Interviewer: The target is the WH1 domain of serine/threonine-protein phosphatase 4 regulatory subunit 3 from Tetraodon nigroviridis: MTDTRRRVKVYTLNEDRQWDDRGTGHVSSGYVERFKGTSLLVRAESDGSLLLESKINPNTAYQKQQDTLIVWSEAENYDLALSFQEKAGCDEIWEKICQV

The starting antibody Fv, with its heavy chain (HC) and light chain (LC) each numbered sequentially, is: VH: QVQLVQSGAEVKKPGASVKVSCKGSGYTFTSYAMHWVRQAPGQRLEWIGEIYPRSGKTYYNQKFKGRVTLTVDISASTAYMELSSLRSEDTAVYYCARPRGPFTYSRDLDVWGQGTLVTVSS VL: DVVMTQSPLSLPVTPGEPASISCRSSQSLVIIPDNNGLNWYLQKPGQSPQLLIYGASNRASGVPDRFSGSGSGTDFTLKISRVEAEDVGVYYCMQYYQFPLTFGQGTKVEIK

Predicted starting complex, target first:
Amino acid sequence: MTDTRRRVKVYTLNEDRQWDDRGTGHVSSGYVERFKGTSLLVRAESDGSLLLESKINPNTAYQKQQDTLIVWSEAENYDLALSFQEKAGCDEIWEKICQV
Amino acid sequence: QVQLVQSGAEVKKPGASVKVSCKGSGYTFTSYAMHWVRQAPGQRLEWIGEIYPRSGKTYYNQKFKGRVTLTVDISASTAYMELSSLRSEDTAVYYCARPRGPFTYSRDLDVWGQGTLVTVSS
Amino acid sequence: DVVMTQSPLSLPVTPGEPASISCRSSQSLVIIPDNNGLNWYLQKPGQSPQLLIYGASNRASGVPDRFSGSGSGTDFTLKISRVEAEDVGVYYCMQYYQFPLTFGQGTKVEIK
């Protein structure tokens, strides 16, 4: 049985202002020494590749939307979204973001 | 309190230009896109375009391509919409509006200005 | 452009009764599974539009719980469970799936 609480799809906003599905994986949060901060990581289900590695930045405006979506911008015109399979998983990651 | 305050009503002749201002307050002006929407009497709302204040990057409804220019003055926290070559069909209330979130994908227009009536008559 | 079609265009109501407004898009508005680029606005007489619902089903801040949105893909519904006198005005759906942003024709809700 796969851990569905951590299961997410990663989306990036393309130049046509539409969301591209970058893949499905499992999200985790943890301290990363080279970033000197708590970070979000997503490992692809398909091959274990890293779909996302993003330091949680206290100056970034993160939003939780529709109970299962977390959205933020890494830079102008570089928006990301995590779409959670389960609300509980979204809430857990959101709590980690808010703690920073 | 987040607020968008627009310049006053304008009366113009066909062929002229109009420039409507929209001053934002109560939020970080450069973090949010600014949108412009108009409404002719008895008609539906019509999106004109958006501008990102930090970069000045714009996206226009093709219906207005070549006649509309969106600009900002960051130091004054003010956005501007200029519409040229005015026609009687451009008679409308013009609104500025800010999306709910401070992201490029955010287009759910949450805060609206009070509107500026532009009347084009010969 | 994505065409938004509302029905009815005029909706006389009795206070205390439910109301329902339909909005259909010419193409799917699904941005991400379970998320649709569809808003509902109310424009009260003499006022600017106010956001009621975003993402098809999420109430905006300060909007009473008698307002609810539903639907996915191309067919959407705004419901008012018990209409109050202050709910009169023109209701618009708007898609924000793609540019240009486009609005429905509006549904005028008035007390009969």

Designer: Every structure and binding effect here is computed rather than measured.

Interviewer: Say whether LC N58H together with LC F99Y raises binding.

Designer: It doesn't; predicted binding stays equally poor. The substitutions put a histidine in CDR-L2 and add a hydroxyl to a ring in CDR-L3. Neither this variant nor the starting antibody can be placed reliably on the target, so there are no contacts to compare. The start remains the baseline.

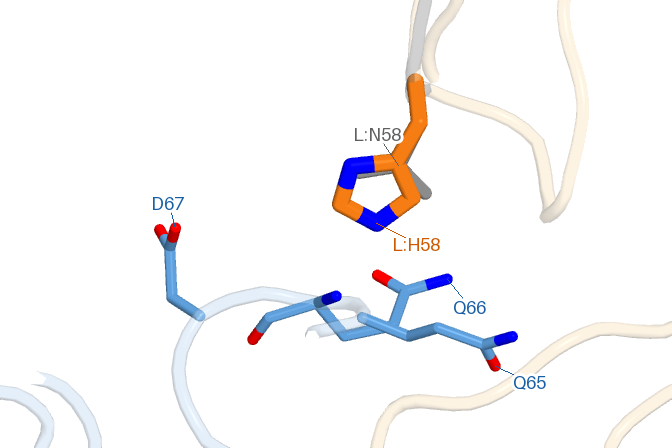
LC N58H near target Gln65, Gln66 and Asp67, with the old binder laid onto the new pose, the old side chain gray, the new one orange and target residues blue. In every panel, a dashed line is a polar contact in that particular model; the text goes by what most predictions agree on, which may be fewer bonds.

Interviewer: Is HC Y52L with HC F103L bad news for binding?

Designer: No, the prediction is good news, and the antibody now has a credible position on the target. HC Leu52 in CDR-H2 rests against target Glu76, in a loop, while HC Leu103 in CDR-H3 lies on the target strand carrying Val71, Trp72 and Ser73. Leucine may fit one of these surfaces more easily than the original ring, but neither substitution can be credited alone. Both enter the baseline.

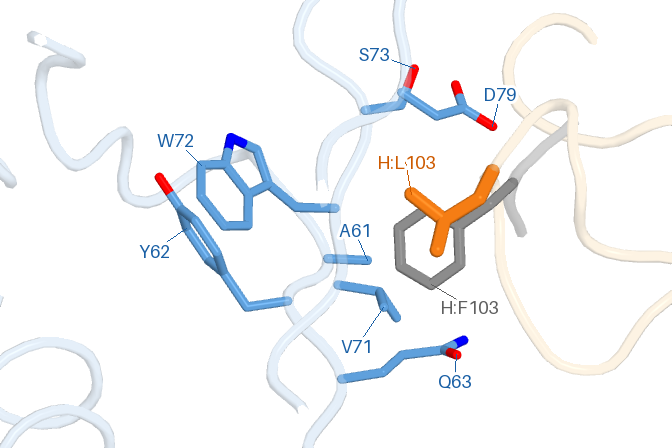
HC F103L beside target Gln63, Val71, Trp72, Ser73 and Asp79.

Interviewer: Is the variant with HC E50W and HC L52H predicted to be the better binder?

Designer: No, predicted worse. In the baseline's CDR-H2, HC Glu50 forms a salt bridge with target Arg17, and HC Leu52 touches target Glu76. The variant no longer docks convincingly. Replacing the arginine's acidic partner with a bulky, neutral ring is a plausible cause, though the histidine may contribute. The baseline stands.

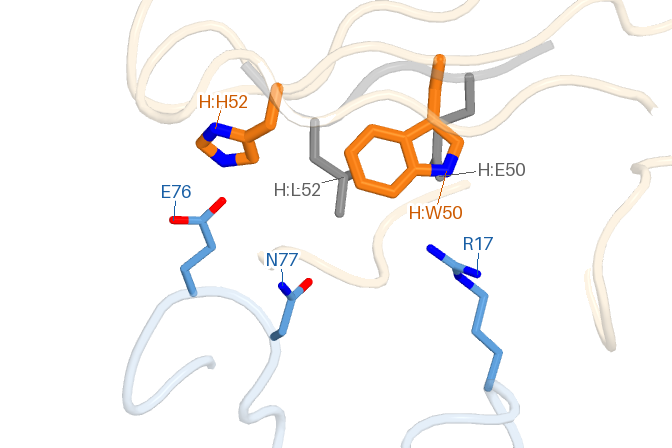
HC E50W and HC L52H with target Arg17, Glu76 and Asn77.

Interviewer: Evaluate the effect of LC I32L on affinity.

Designer: Predicted affinity increases. In CDR-L1, LC Ile32 sits on a hydrophobic patch formed by target Tyr11, Trp19 and Leu69. Leucine keeps those contacts and also reaches target Ala81. The side chains are the same size, so moving the branch farther from the backbone probably improves the fit. HC Thr104 loses contact with target Leu13, but LC Leu32 is carried forward.

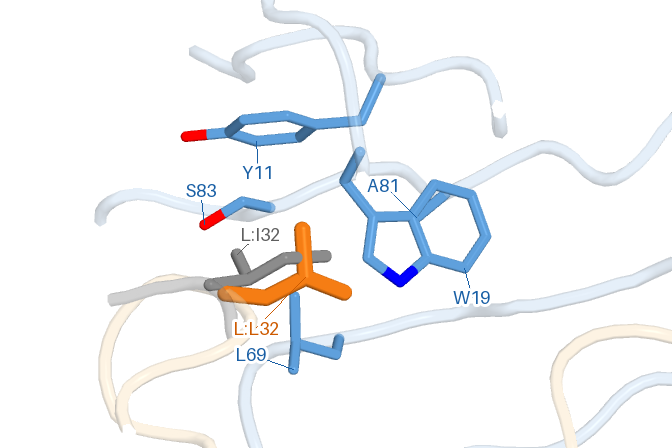
LC I32L among target Tyr11, Trp19, Leu69, Ala81 and Ser83.

Interviewer: Is the HC L52Q variant better, worse or the same as the baseline?

Designer: About the same, by prediction. Glutamine gives up leucine's contact with target Glu76 and only grazes target Arg17 and Asn77. HC Ser55 also loses its hydrogen bond to that glutamate. Meanwhile, HC Pro102 meets target Gln63 and HC Tyr105 hydrogen bonds to target Gln65, which may compensate. The baseline keeps leucine.

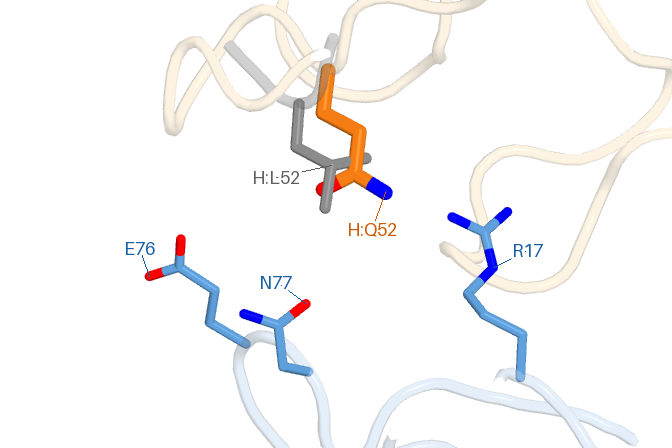
HC L52Q near target Arg17, Glu76 and Asn77.

Interviewer: Say whether HC Y105W raises binding.

Designer: It doesn't; modelled binding is essentially flat. HC Tyr105 in CDR-H3 lies against target Leu13 and Trp19, and its backbone hydrogen bonds to target Asp79. Tryptophan preserves this and spreads onto target Gln65, Val71 and Asp79, while HC Thr104 gains contacts with target Leu13, Arg17 and Asn77. The contacts don't explain why the wider coverage brings no benefit. Tyrosine stays.

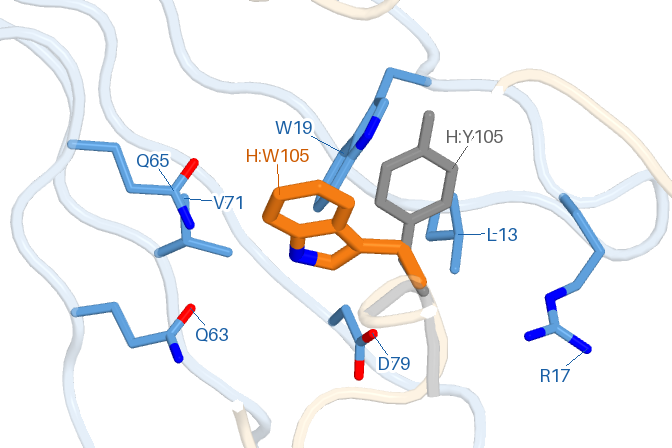
HC Y105W with target Leu13, Trp19, Gln65, Val71 and Asp79.

Interviewer: Is HC S55H bad news for binding?

Designer: No, it is predicted to be neither good nor bad. HC Ser55 in CDR-H2 hydrogen bonds to target Glu76, and histidine does likewise while leaning on it, so the small hydroxyl seems sufficient. CDR-H3 trades contacts, gaining target Gln63 and Gln65 but losing packing against Ala61 and Ser73 and the bond from the HC Tyr105 backbone to target Asp79. The baseline is unchanged.

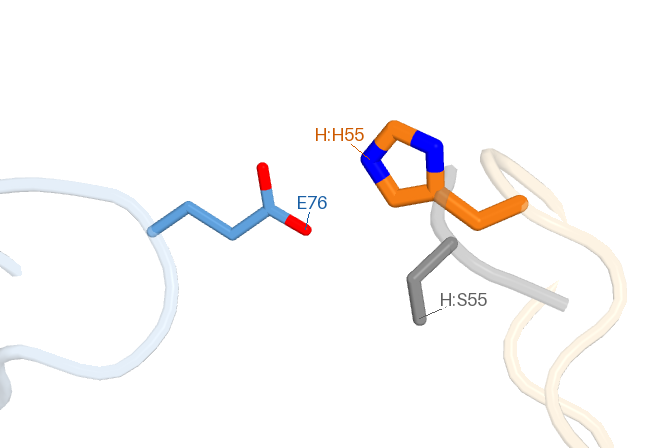
HC S55H beside target Glu76.

Interviewer: Is the variant with HC S55K and HC G101L predicted to be the better binder?

Designer: No, predicted comparable. HC Lys55 bonds to target Glu76 through its backbone, without the salt bridge their charges might suggest. In CDR-H3, HC Leu101 settles against target Gln63, which glycine hardly reaches. Some packing is added elsewhere, but hydrogen bonds disappear between HC Thr104 and target Asp79 and between LC Gly55 and target Gln66. These effects may cancel, and neither substitution is kept.

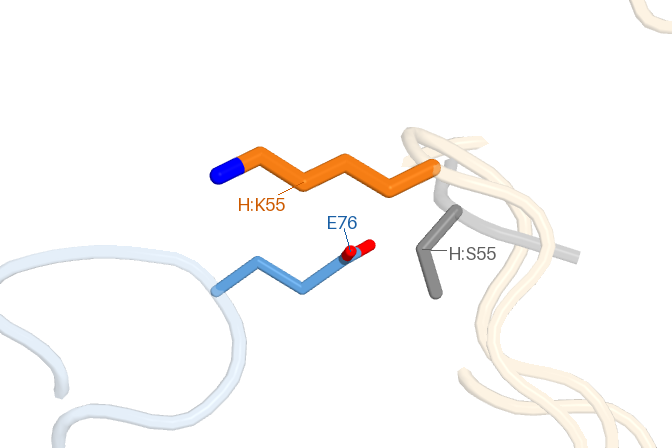
HC S55K next to target Glu76.

Interviewer: Evaluate the effect of HC R54G on affinity.

Designer: There is no discernible effect on computed affinity. This CDR-H2 position only brushes target Glu76 as either arginine or glycine, suggesting that the long, charged side chain contributes little in this baseline. HC Leu103 exchanges target Trp72 for Ala75 and Glu76, and the HC Arg100 backbone bonds to target Gln63. HC Arg54 remains.

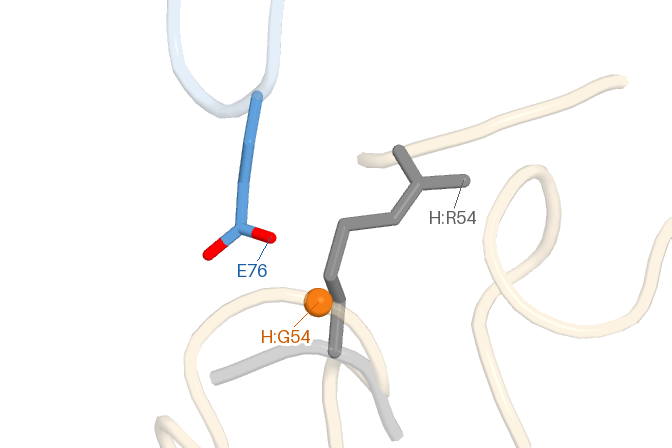
HC R54G near target Glu76.

Interviewer: Is HC L103Y with LC F99Y better, worse or the same as the baseline?

Designer: It is predicted to be about the same. HC Leu103 contacts target Val71, Trp72, Ser73 and Asp79, of which tyrosine retains only Ser73. LC Tyr99 keeps phenylalanine's contact with target Arg17 and adds a hydrogen bond to it. A loss at one site could mask a gain at the other, or both could be nearly neutral. Neither is carried forward.

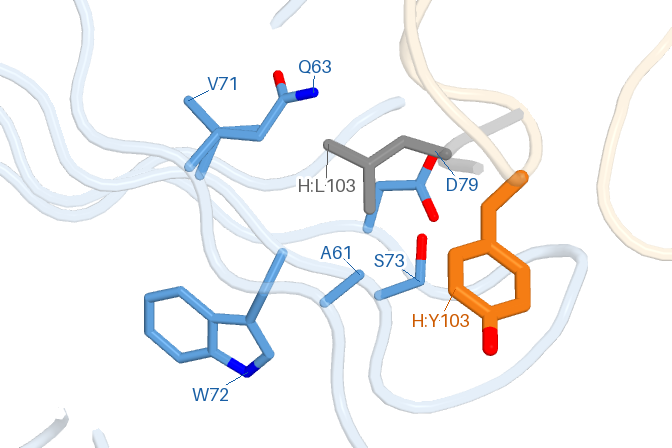
HC L103Y with target Val71, Trp72, Ser73 and Asp79.

Interviewer: Say whether HC T104R raises binding.

Designer: It doesn't; expected binding is about level. HC Thr104 in CDR-H3 already hydrogen bonds to target Asp79 through both side chain and backbone. Arginine forms a salt bridge with that aspartate and hydrogen bonds to target Asn14 and Asn77, but brings its positive charge close to target Arg17. That repulsion may offset the gains. Nearby, target Glu76 gains a salt bridge with HC Arg54 and loses its bond to HC Ser55. Threonine stays.

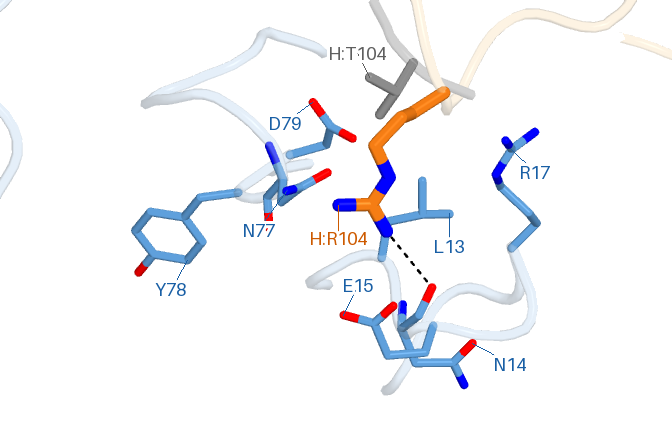
HC T104R among target Leu13, Asn14, Arg17, Asn77 and Asp79.

Interviewer: Is LC I31V bad news for binding?

Designer: No, it is good news for predicted binding. LC Ile31 in CDR-L1 presses against target Trp19, whereas the shorter valine scarcely reaches it, so the local contact doesn't explain the gain. Elsewhere, HC Thr104 regains target Leu13 and hydrogen bonds to the backbone of target Asn77. Trimming CDR-L1 may let CDR-H3 seat better. LC Val31 joins the baseline.

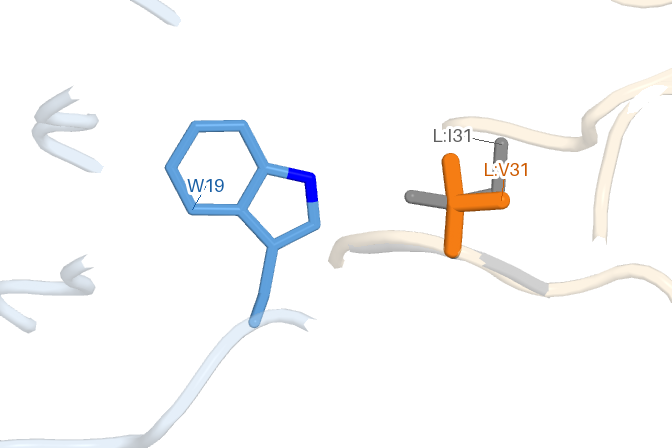
LC I31V beside target Trp19.

Interviewer: Is the LC N35T variant predicted to be the better binder?

Designer: No, predicted comparable. LC Asn35 in CDR-L1 hydrogen bonds to target Gln65 and rests on target Gln66 and Leu69, while threonine merely skims them. CDR-H3 also sheds some contacts, but CDR-H2 engages target Glu76 and Asn77 more closely, perhaps making up the difference. The baseline keeps asparagine.

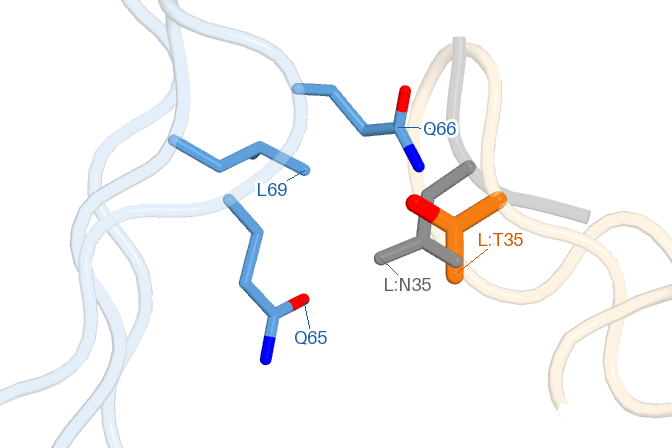
LC N35T near target Gln65, Gln66 and Leu69.

Interviewer: Evaluate the effect of LC F99D on affinity.

Designer: Modelled affinity increases. LC Phe99 lies against target Arg17, and aspartate turns that contact into a salt bridge. Charge pairing probably suits this arginine better than a neutral ring does. HC Leu52 and Tyr59 also gain contacts with target Asn77, as does HC Arg54 with target Glu76. Together these apparently outweigh the loss of some CDR-L1 packing and of the HC Thr104 backbone bond to target Arg17. The substitution is kept.

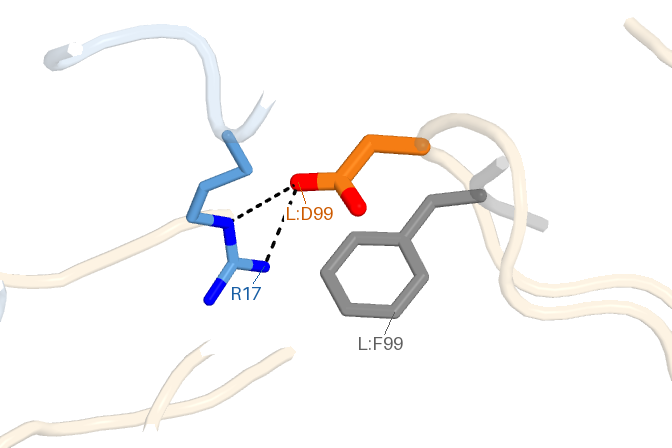
LC F99D beside target Arg17.

Interviewer: Which design is best overall?

Designer: The one combining HC Y52L and F103L with LC I31V, I32L and F99D. It is predicted to bind far better than the start, with moderate confidence in the modelled interface. Its sequence is: VH: QVQLVQSGAEVKKPGASVKVSCKGSGYTFTSYAMHWVRQAPGQRLEWIGEILPRSGKTYYNQKFKGRVTLTVDISASTAYMELSSLRSEDTAVYYCARPRGPLTYSRDLDVWGQGTLVTVSS VL: DVVMTQSPLSLPVTPGEPASISCRSSQSLVVLPDNNGLNWYLQKPGQSPQLLIYGASNRASGVPDRFSGSGSGTDFTLKISRVEAEDVGVYYCMQYYQDPLTFGQGTKVEIK

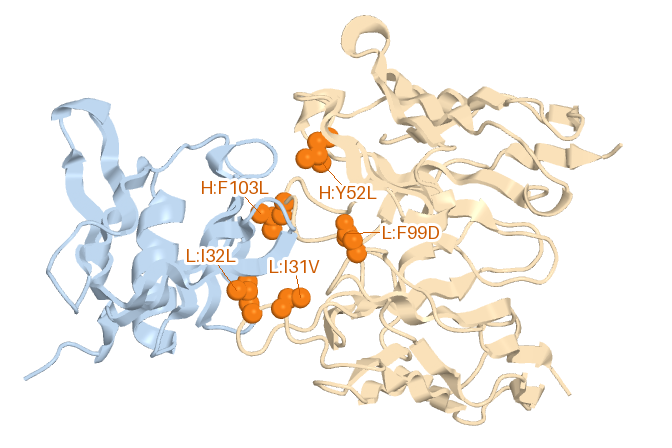
The whole final complex, with the target pale blue, the binder pale orange and side chains that differ from the start as orange spheres.

Interviewer: What does this target want from a binder?

Designer: The predictions favor acidic partners for target Arg17, supplied by HC Glu50 and LC Asp99. On the hydrophobic patch of target Tyr11, Trp19, Leu69 and Ala81, they favor leucine at LC position 32, with the smaller valine beside it at 31.

In CDR-H3, the favored design sets HC Leu103 against target Val71 and Trp72, and the ring of HC Tyr105 against target Leu13 and Trp19. The backbones of HC Thr104 and Tyr105 hydrogen bond to target Asp79. The target's Glu76 and Asn77 loop takes packing from HC Leu52 and hydrogen bonds from polar HC Ser55 and Tyr59. The HC leucines at 52 and 103 are supported as a pair, and neither is shown to be indispensable.

The predictions argue against putting tryptophan at HC position 50 together with histidine at 52. They also give no reason to enlarge HC positions 55, 101, 103, 104 or 105, or to add positive charge near target Arg17. Matching shape and charge appears to count for more than adding contacts.